Designing a minibinder against a cotton leucine-rich repeat protein

An exposed stretch of protein backbone poses a chemical problem: its polar groups are already satisfied by water, so a partner must replace those hydrogen bonds while also fitting the side chains around them. Here the target is a leucine-rich repeat-containing N-terminal plant-type domain-containing protein from Gossypium (cotton), possibly just one domain of it. Every structure and outcome below is a computed prediction, and none comes from an experiment.

Target sequence: MKNNNFIGTIPEMLVNMSNLEILNLGFNQLSGQVPSSIFKISSLKAIHLSSNSLLGSLPNDMCQHLPKLEGLYLSWNELSGNIPSSMGKCSNLKNLSLSYNHFMESFQEVLEI

Starting binder: RRLDIDLLKLTPDQMVIKAPRSTSEEAVRRLMELFAAGRGYRYELAEKRREGDGFLYIFRNVR

Folding the sequences together gives this model.
Amino acid sequence: MKNNNFIGTIPEMLVNMSNLEILNLGFNQLSGQVPSSIFKISSLKAIHLSSNSLLGSLPNDMCQHLPKLEGLYLSWNELSGNIPSSMGKCSNLKNLSLSYNHFMESFQEVLEI
Amino acid sequence: RRLDIDLLKLTPDQMVIKAPRSTSEEAVRRLMELFAAGRGYRYELAEKRREGDGFLYIFRNVR
């Protein structure tokens, strides 16, 4: 599902695709927020969402459920906010693409209540 | 300030980060520290190489 004419929002039902290793929705006309459930598909090795119109921020706990993630490609979107401090918990991450968005230089701290 | 940053390589031996001139070196170091801490590694900046309109930051493991 890559480089197609998909328009609209990312459907939440994609999370029911167990054993999905590569989610490629790059170079489409997707909008709205990335559903947080995508970051809970524990089989994912790569997430390609670059070159869309996605907005919103990354979840504070995004890496908690992605033990196999090696690549995260988010460039050329409308994403915003801080980089979550939990990003370091993606222990297999080797590539990260965040350029051409609206991210801020300050890093999000996880506050313990 | 905008954060434009790409992590190009992360191995036990080195970490390579690309960022434009507009992204502060402090932000690059904080990203490096975030990933280093998550893996129990320690890195130091070995080289800051000009690349296009910005820099390639090459960090090496120092334990």

The binder has 63 residues, and every residue named with a higher number belongs to the target. In the starting model, the binder's N-terminal loop and first strand run along target residues Asn95 to Glu105, while its helix lies across Ser85 to Leu93 and Phe107. Each mutant is made from, and compared with, the best design so far.

Problem: What follows from Leu8Ala/Phe35Met, in the first strand and the helix?

Solution: The pair is predicted to be advantageous and is carried forward. Position 8 bonds to target Asn95 through its backbone, which alanine does too. Met35 keeps the phenylalanine's contacts with Met87 and Leu93 but gives up Gly88 and Leu96, and binder Ile5 gains a backbone bond to Ser99. A flexible chain may fit better than a ring, though neither mutation is tested alone.

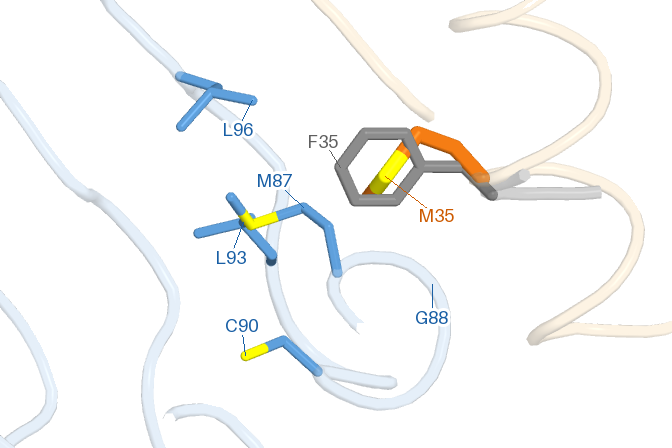
Phe35Met near Met87, Leu93 and Leu96, with the old side chain gray, the new one orange and target residues blue. Each close-up shows one of several predicted models, with close polar atoms joined by dashes; the text goes by what most predictions agree on, which may be fewer bonds.

Problem: How does Pro20Leu/Glu26Arg/Arg29Ile fare, changing the second strand and the helix?

Solution: This mutant is predicted to be advantageous and becomes the best design so far. Leu20 rests against target Tyr100, where proline had no steady contact, although Ile5 loses its bond to Ser99. Positions 26 and 29 make no lasting contact before or after, so covering the aromatic ring is the likeliest explanation.

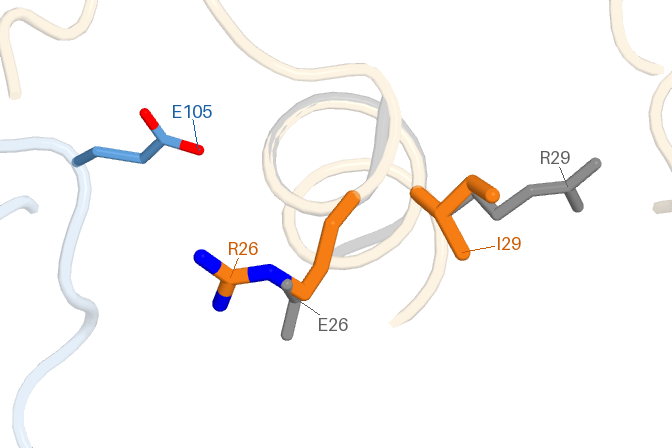
Glu26Arg and Arg29Ile, with target Glu105.

Problem: What about Leu20Met/Ser24Asp, in the second strand and the loop before the helix?

Solution: The change is predicted to be severely damaging. Ser24 hydrogen-bonds to target Glu105, whereas aspartate sets one negative charge beside another. Met20 only grazes Tyr100, and Ile5 loses its packing with Leu98. Repulsion and looser packing probably both contribute.

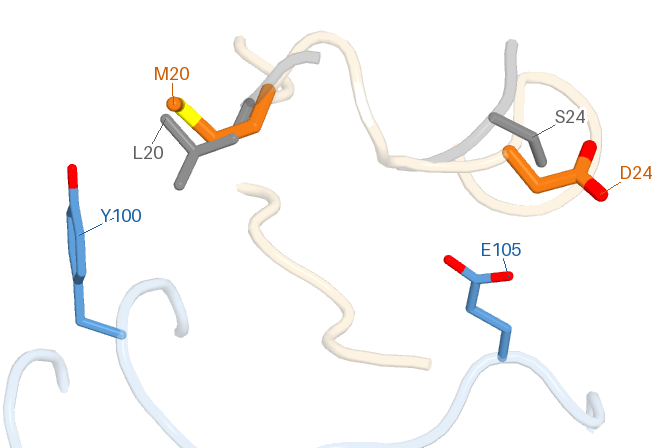
Ser24Asp and Leu20Met, with Glu105 and Tyr100.

Problem: What does the helix make of Arg26Tyr/Arg39Ile?

Solution: Together they are predicted to be damaging. Tyr26 newly reaches Phe107, and Ile39 still touches Ser91. But isoleucine cannot replace the arginine's hydrogen bonds to the backbone of Cys90, Ser91 and Leu93, a loss that seems to outweigh the added packing.

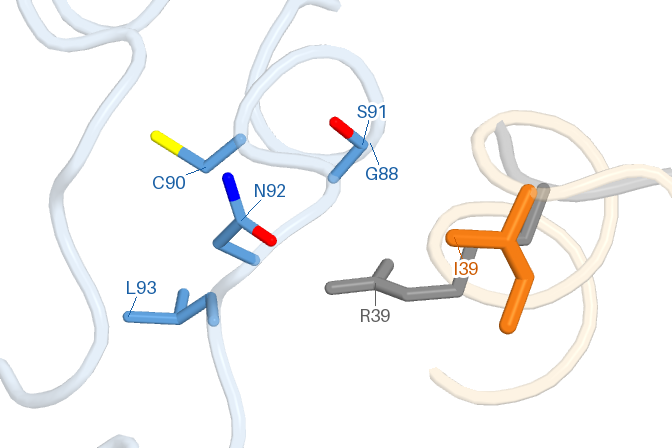
Arg39Ile beside Cys90, Ser91 and Leu93.

Problem: What happens with Arg2Gln/Ile5Leu, in the N-terminal loop and first strand?

Solution: These are predicted to be tolerated, with no real change, and are not kept. Gln2, like arginine here, merely brushes the target. Leu5 adds a backbone bond to Ser99 but loses side-chain contact with Leu98, perhaps an even trade.

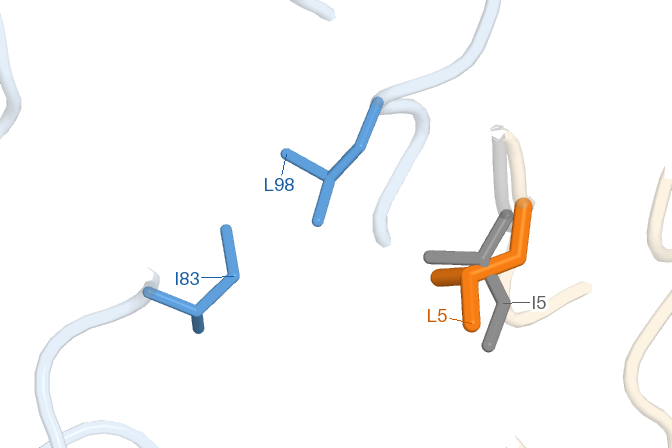
Ile5Leu near Ile83 and Leu98.

Problem: And Leu3Phe/Ile5Val, in the same region?

Solution: This pair too is predicted to be tolerated, leaving the best design so far in place. Phe3 keeps the leucine's contacts, including Ile83 and Phe103, and adds Leu98 and Phe107. Val5 trades Leu98 packing for a backbone bond to Ser99, and binder Asp6 gains bonds to Ser75 and Ser97. The contacts do not explain why these additions bring no benefit.

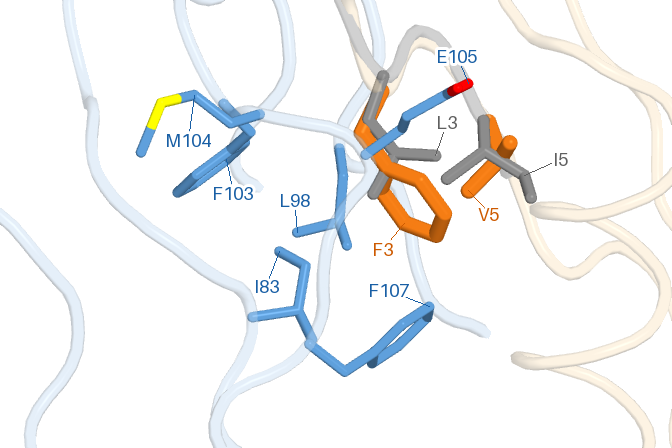
Leu3Phe and Ile5Val among Ile83, Leu98, Phe103 and Phe107.

Problem: What comes of Asp6Glu/Leu20Asn/Gly38Ser, spread over two strands and the helix?

Solution: The combination is predicted to be damaging. The longer Glu6 bonds to Ser97 and Ser99 but loses aspartate's bonds to the backbone of Leu98 and Ser99. Polar Asn20 lets go of Tyr100. Ser38 gains a bond to the Gly88 backbone, apparently too little to compensate.

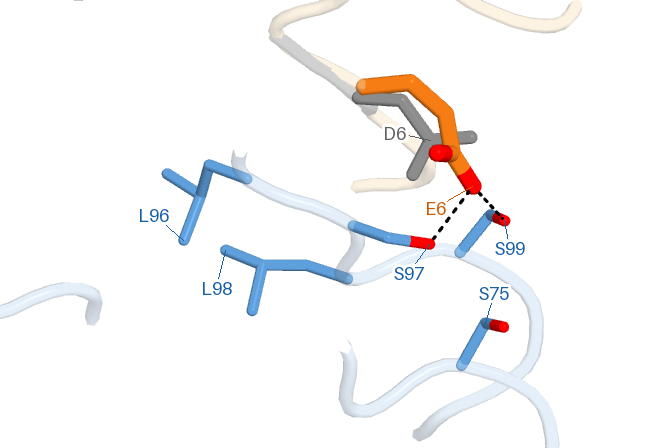
Asp6Glu beside Ser97, Leu98 and Ser99.

Problem: How does Ile5Val/Ala8Arg/Arg63Asn do, in the first strand and at the C-terminus?

Solution: It is predicted to be advantageous, and all three mutations are kept. Val5 now bonds to the backbone of both Leu98 and Ser99 while still packing against Leu98. Asp6 again gains Ser75 and Ser97, and Leu3 reaches Phe107. Arg8 keeps the backbone bond to Asn95, and position 63 stays clear of the target. The smaller valine may seat the strand better, but it is never tested alone.

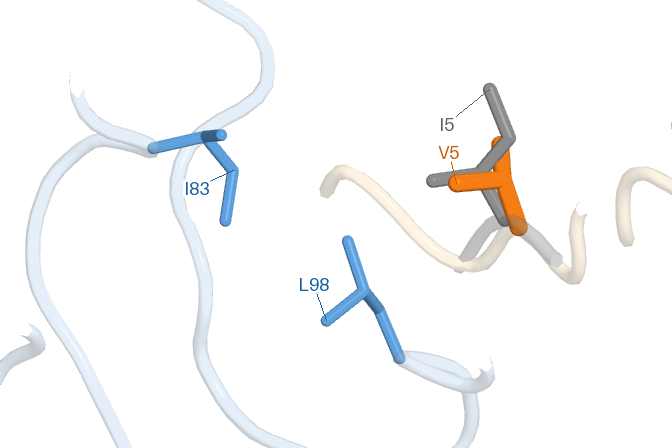
Ile5Val near Ile83 and Leu98.

Problem: What is the effect of Arg30Trp/Leu31Glu/Met35Trp, all in the helix?

Solution: The effect is predicted to be severely damaging, and no reliable bound arrangement emerges. Previously Arg30 and Leu31 lay against Phe107, and Met35 against Met87 and Leu93. A charge and two bulky rings plausibly disrupt this hydrophobic face.

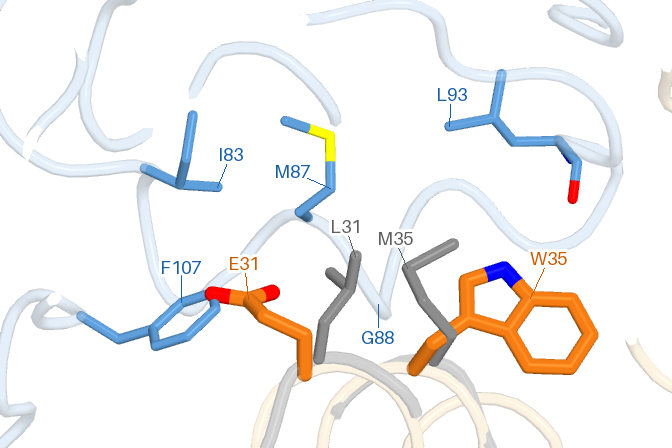
Met35Trp and Leu31Glu laid onto the earlier design's pose, near Met87, Leu93 and Phe107.

Problem: What of Leu3Phe/Leu20Ala/Leu31Ile, in the N-terminal loop, second strand and helix?

Solution: This set is predicted to be highly damaging. Ala20 no longer reaches Tyr100, Ile31 leaves Phe107, and Val5 loses its Leu98 packing and Ser99 bond. Phe3 keeps its contacts and was tolerated earlier, so suspicion falls mainly on the other two mutations.

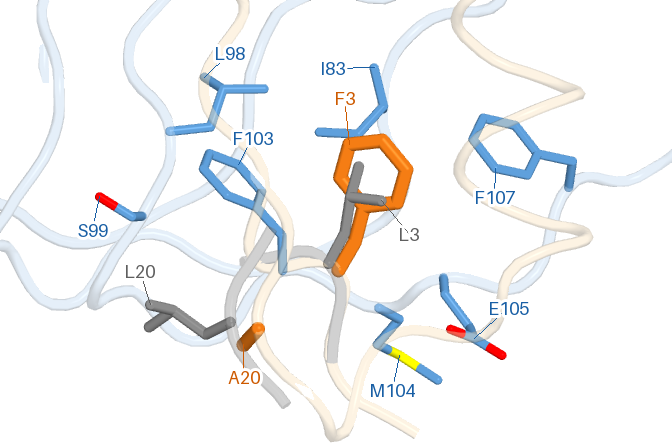
Leu3Phe and Leu20Ala, with Ile83, Leu98, Phe103 and Phe107.

Problem: Where does Asp13Asn/Arg30Gln, in a loop and the helix, leave us?

Solution: It is predicted to be tolerated, with no clear difference, and is not adopted. Position 13 has no steady contact either way, and binder Asp53 loses a bond to Tyr100. Gln30 leans on Phe107 as arginine does, suggesting that this contact needs no positive charge.

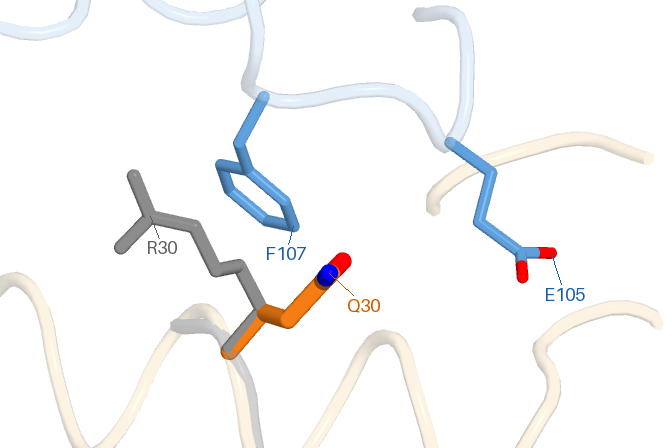
Arg30Gln near Glu105 and Phe107.

Problem: What results from Arg1Glu/Met32Phe/Leu34Glu, at the N-terminus and in the helix?

Solution: The mutant is predicted to be damaging. Glu1 keeps the backbone bond to Glu105 but loses its packing there, and position 32 remains out of contact. Glu34 bonds to the backbone of Met87 and Gly88 but abandons Phe107, as does Leu3, while Asp6 loses its bonds to Ser75 and Ser97. The new polar contacts seem a poor exchange.

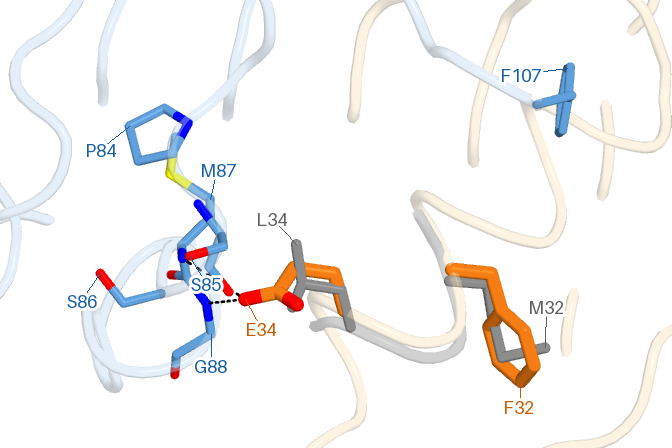
Leu34Glu and Met32Phe, with Ser85, Met87, Gly88 and Phe107.

Problem: How about Leu3Phe/Leu31Val/Leu34Ala, in the N-terminal loop and helix?

Solution: These are predicted to be severely damaging. All three positions lose Phe107, Ala34 also leaves Ser85, and Val5 loses its Leu98 packing and Ser99 bond. The shortened helix side chains probably leave the hydrophobic patch poorly covered.

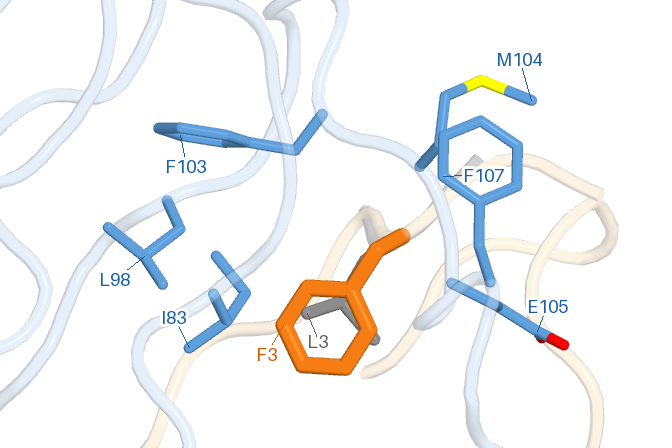
Leu3Phe among Ile83, Phe103 and Phe107.

Problem: What does Leu3Trp/Leu20Met/Ser22Lys do, in the second strand and two loops?

Solution: It is predicted to be highly damaging, for reasons the contacts leave unclear. Trp3 keeps the leucine's partners and adds Met104, Met20 still meets Tyr100, and Lys22, like serine, hardly reaches Glu105. Val5 does lose its Leu98 packing, perhaps crowded by the tryptophan.

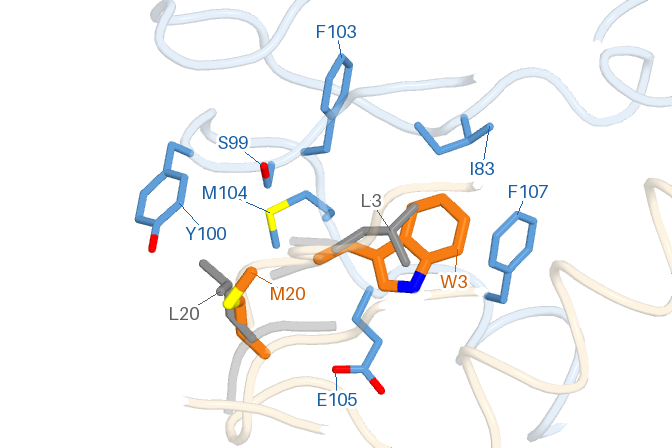
Leu3Trp and Leu20Met, with Ile83, Tyr100 and Phe103.

Problem: What becomes of the helix mutant Arg30Lys/Leu31Asp/Leu34Arg?

Solution: It is predicted to be severely damaging, with no trustworthy model of the complex. All three original residues contact Phe107, and Leu34 also meets Ser85. Charging both leucine positions is a likelier cause than the conservative lysine.

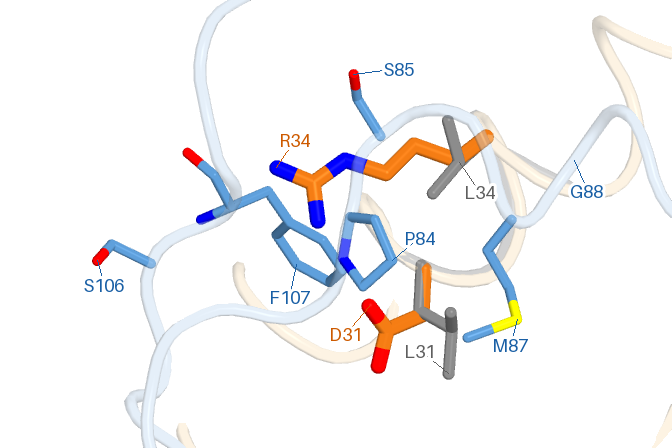
Leu34Arg and Leu31Asp laid onto the earlier design's pose, near Ser85 and Phe107.

Problem: What follows from Arg2His/Val5Pro/Ser24Gln, in the first strand and two loops?

Solution: The trio is predicted to be highly damaging, and the binder cannot be placed with confidence. Before mutation, Arg2 touches His102, Val5 pairs with Leu98 and Ser99, and Ser24 bonds to Glu105. Proline lacks a backbone NH and may break the strand pairing, though the others could share the blame.

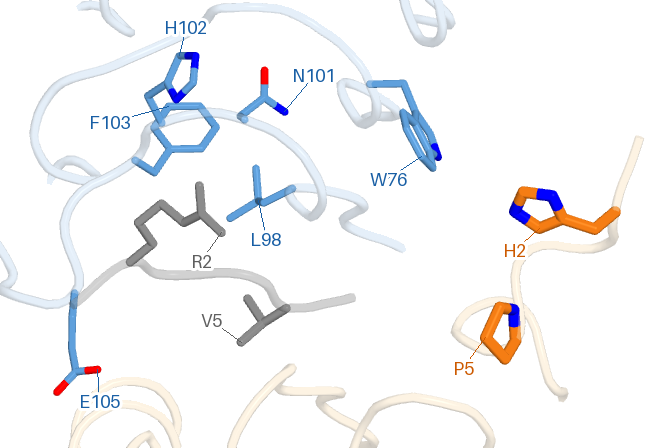
Arg2His and Val5Pro laid onto the earlier design's pose, near Leu98 and His102.

Problem: How does Arg1His/Leu7His fare, at the N-terminus and in the first strand?

Solution: The pair is predicted to be severely damaging. His1 loses the backbone bond to Glu105. His7 stays with Leu96 but loses Lys94, and neighbouring Arg8 loses its bond to Asn95. The paired segment appears to fray at both ends.

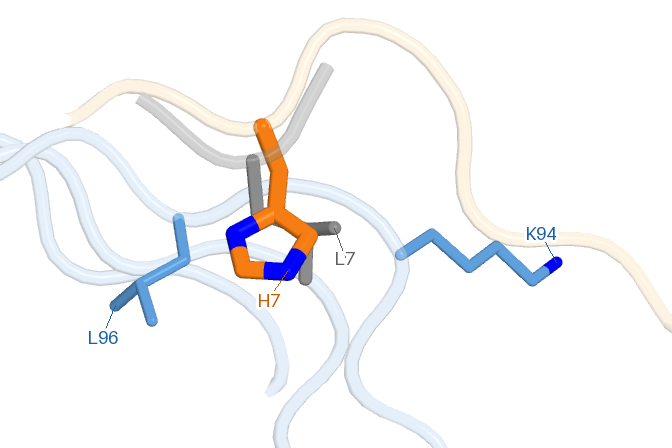
Leu7His beside Lys94 and Leu96.

Problem: What about Arg2Leu/Met35Gln/Gly38Arg, in the N-terminal loop and helix?

Solution: This mutant is predicted to be highly damaging. Leu2 retains His102, and Arg38 gains Gly88 and Lys89. However, Gln35 only skims Met87 and Leu93, and Leu31 loses Phe107. A polar amide at 35, or new bulk at 38, may unseat the helix.

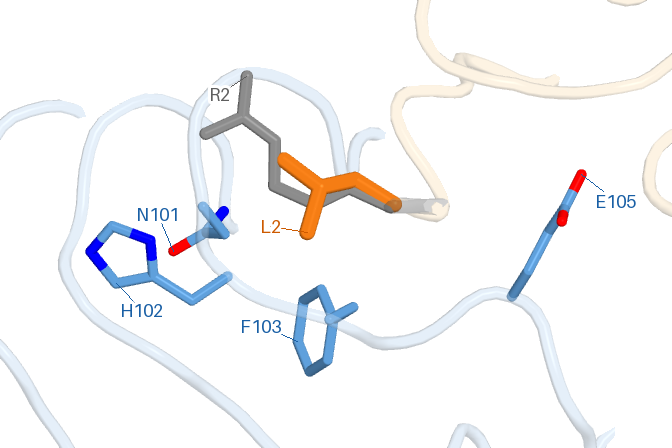
Arg2Leu near Asn101, His102 and Phe103.

Problem: What comes of Lys9Ala/Leu31Ser/Arg39Tyr, in the first strand and helix?

Solution: The changes are predicted to be severely damaging, leaving no dependable bound structure. Lys9 had scarcely touched Lys94, so the likelier losses are Leu31's packing against Phe107 and Arg39's bonds to the backbone of Cys90, Ser91 and Leu93.

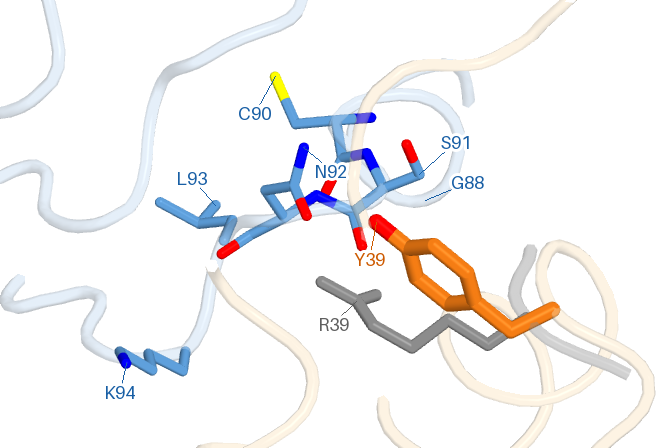
Arg39Tyr laid onto the earlier design's pose, beside Cys90, Ser91 and Leu93.

The best design overall carries Ile5Val/Leu8Arg/Pro20Leu/Glu26Arg/Arg29Ile/Phe35Met/Arg63Asn. It is predicted to be far better than the start, and its interface is modelled with confidence.

Final binder: RRLDVDLRKLTPDQMVIKALRSTSERAVIRLMELMAAGRGYRYELAEKRREGDGFLYIFRNVN

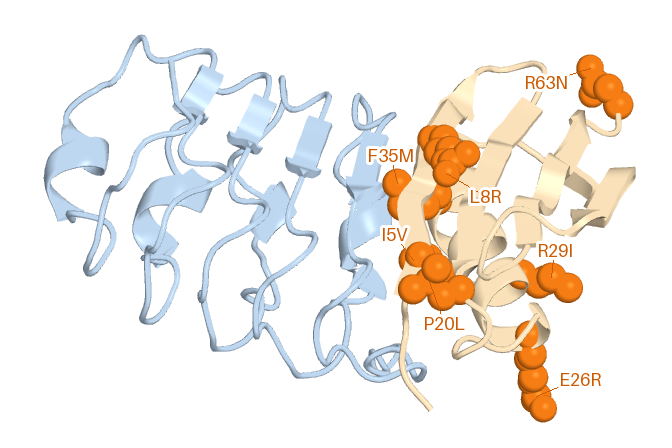
The final complex, with the target pale blue, the binder pale orange and side chains that differ from the start as orange spheres.

What does this target want? With the caution that these mutations always come in groups, the predictions favor unbroken backbone pairing from binder positions 1 to 8. Along it they favor leucine at 3 (phenylalanine can be tolerated), a compact branched residue at 5, aspartate at 6 for the target's serines, and leucine at 7. They also favor hydrophobic cover from Leu20 on Tyr100, Leu31 and Leu34 on Phe107, and Met35 on Met87 and Leu93. The preferred polar anchors are Ser24 for Glu105 and Arg39 for the backbone around Ser91, while positions 8 and 30 allow some variety.

The predictions disfavor proline in the pairing strand, negative charge beside Glu105, tryptophan at 3 or 35, and shortened or polar replacements at 20, 31, 34 and 35.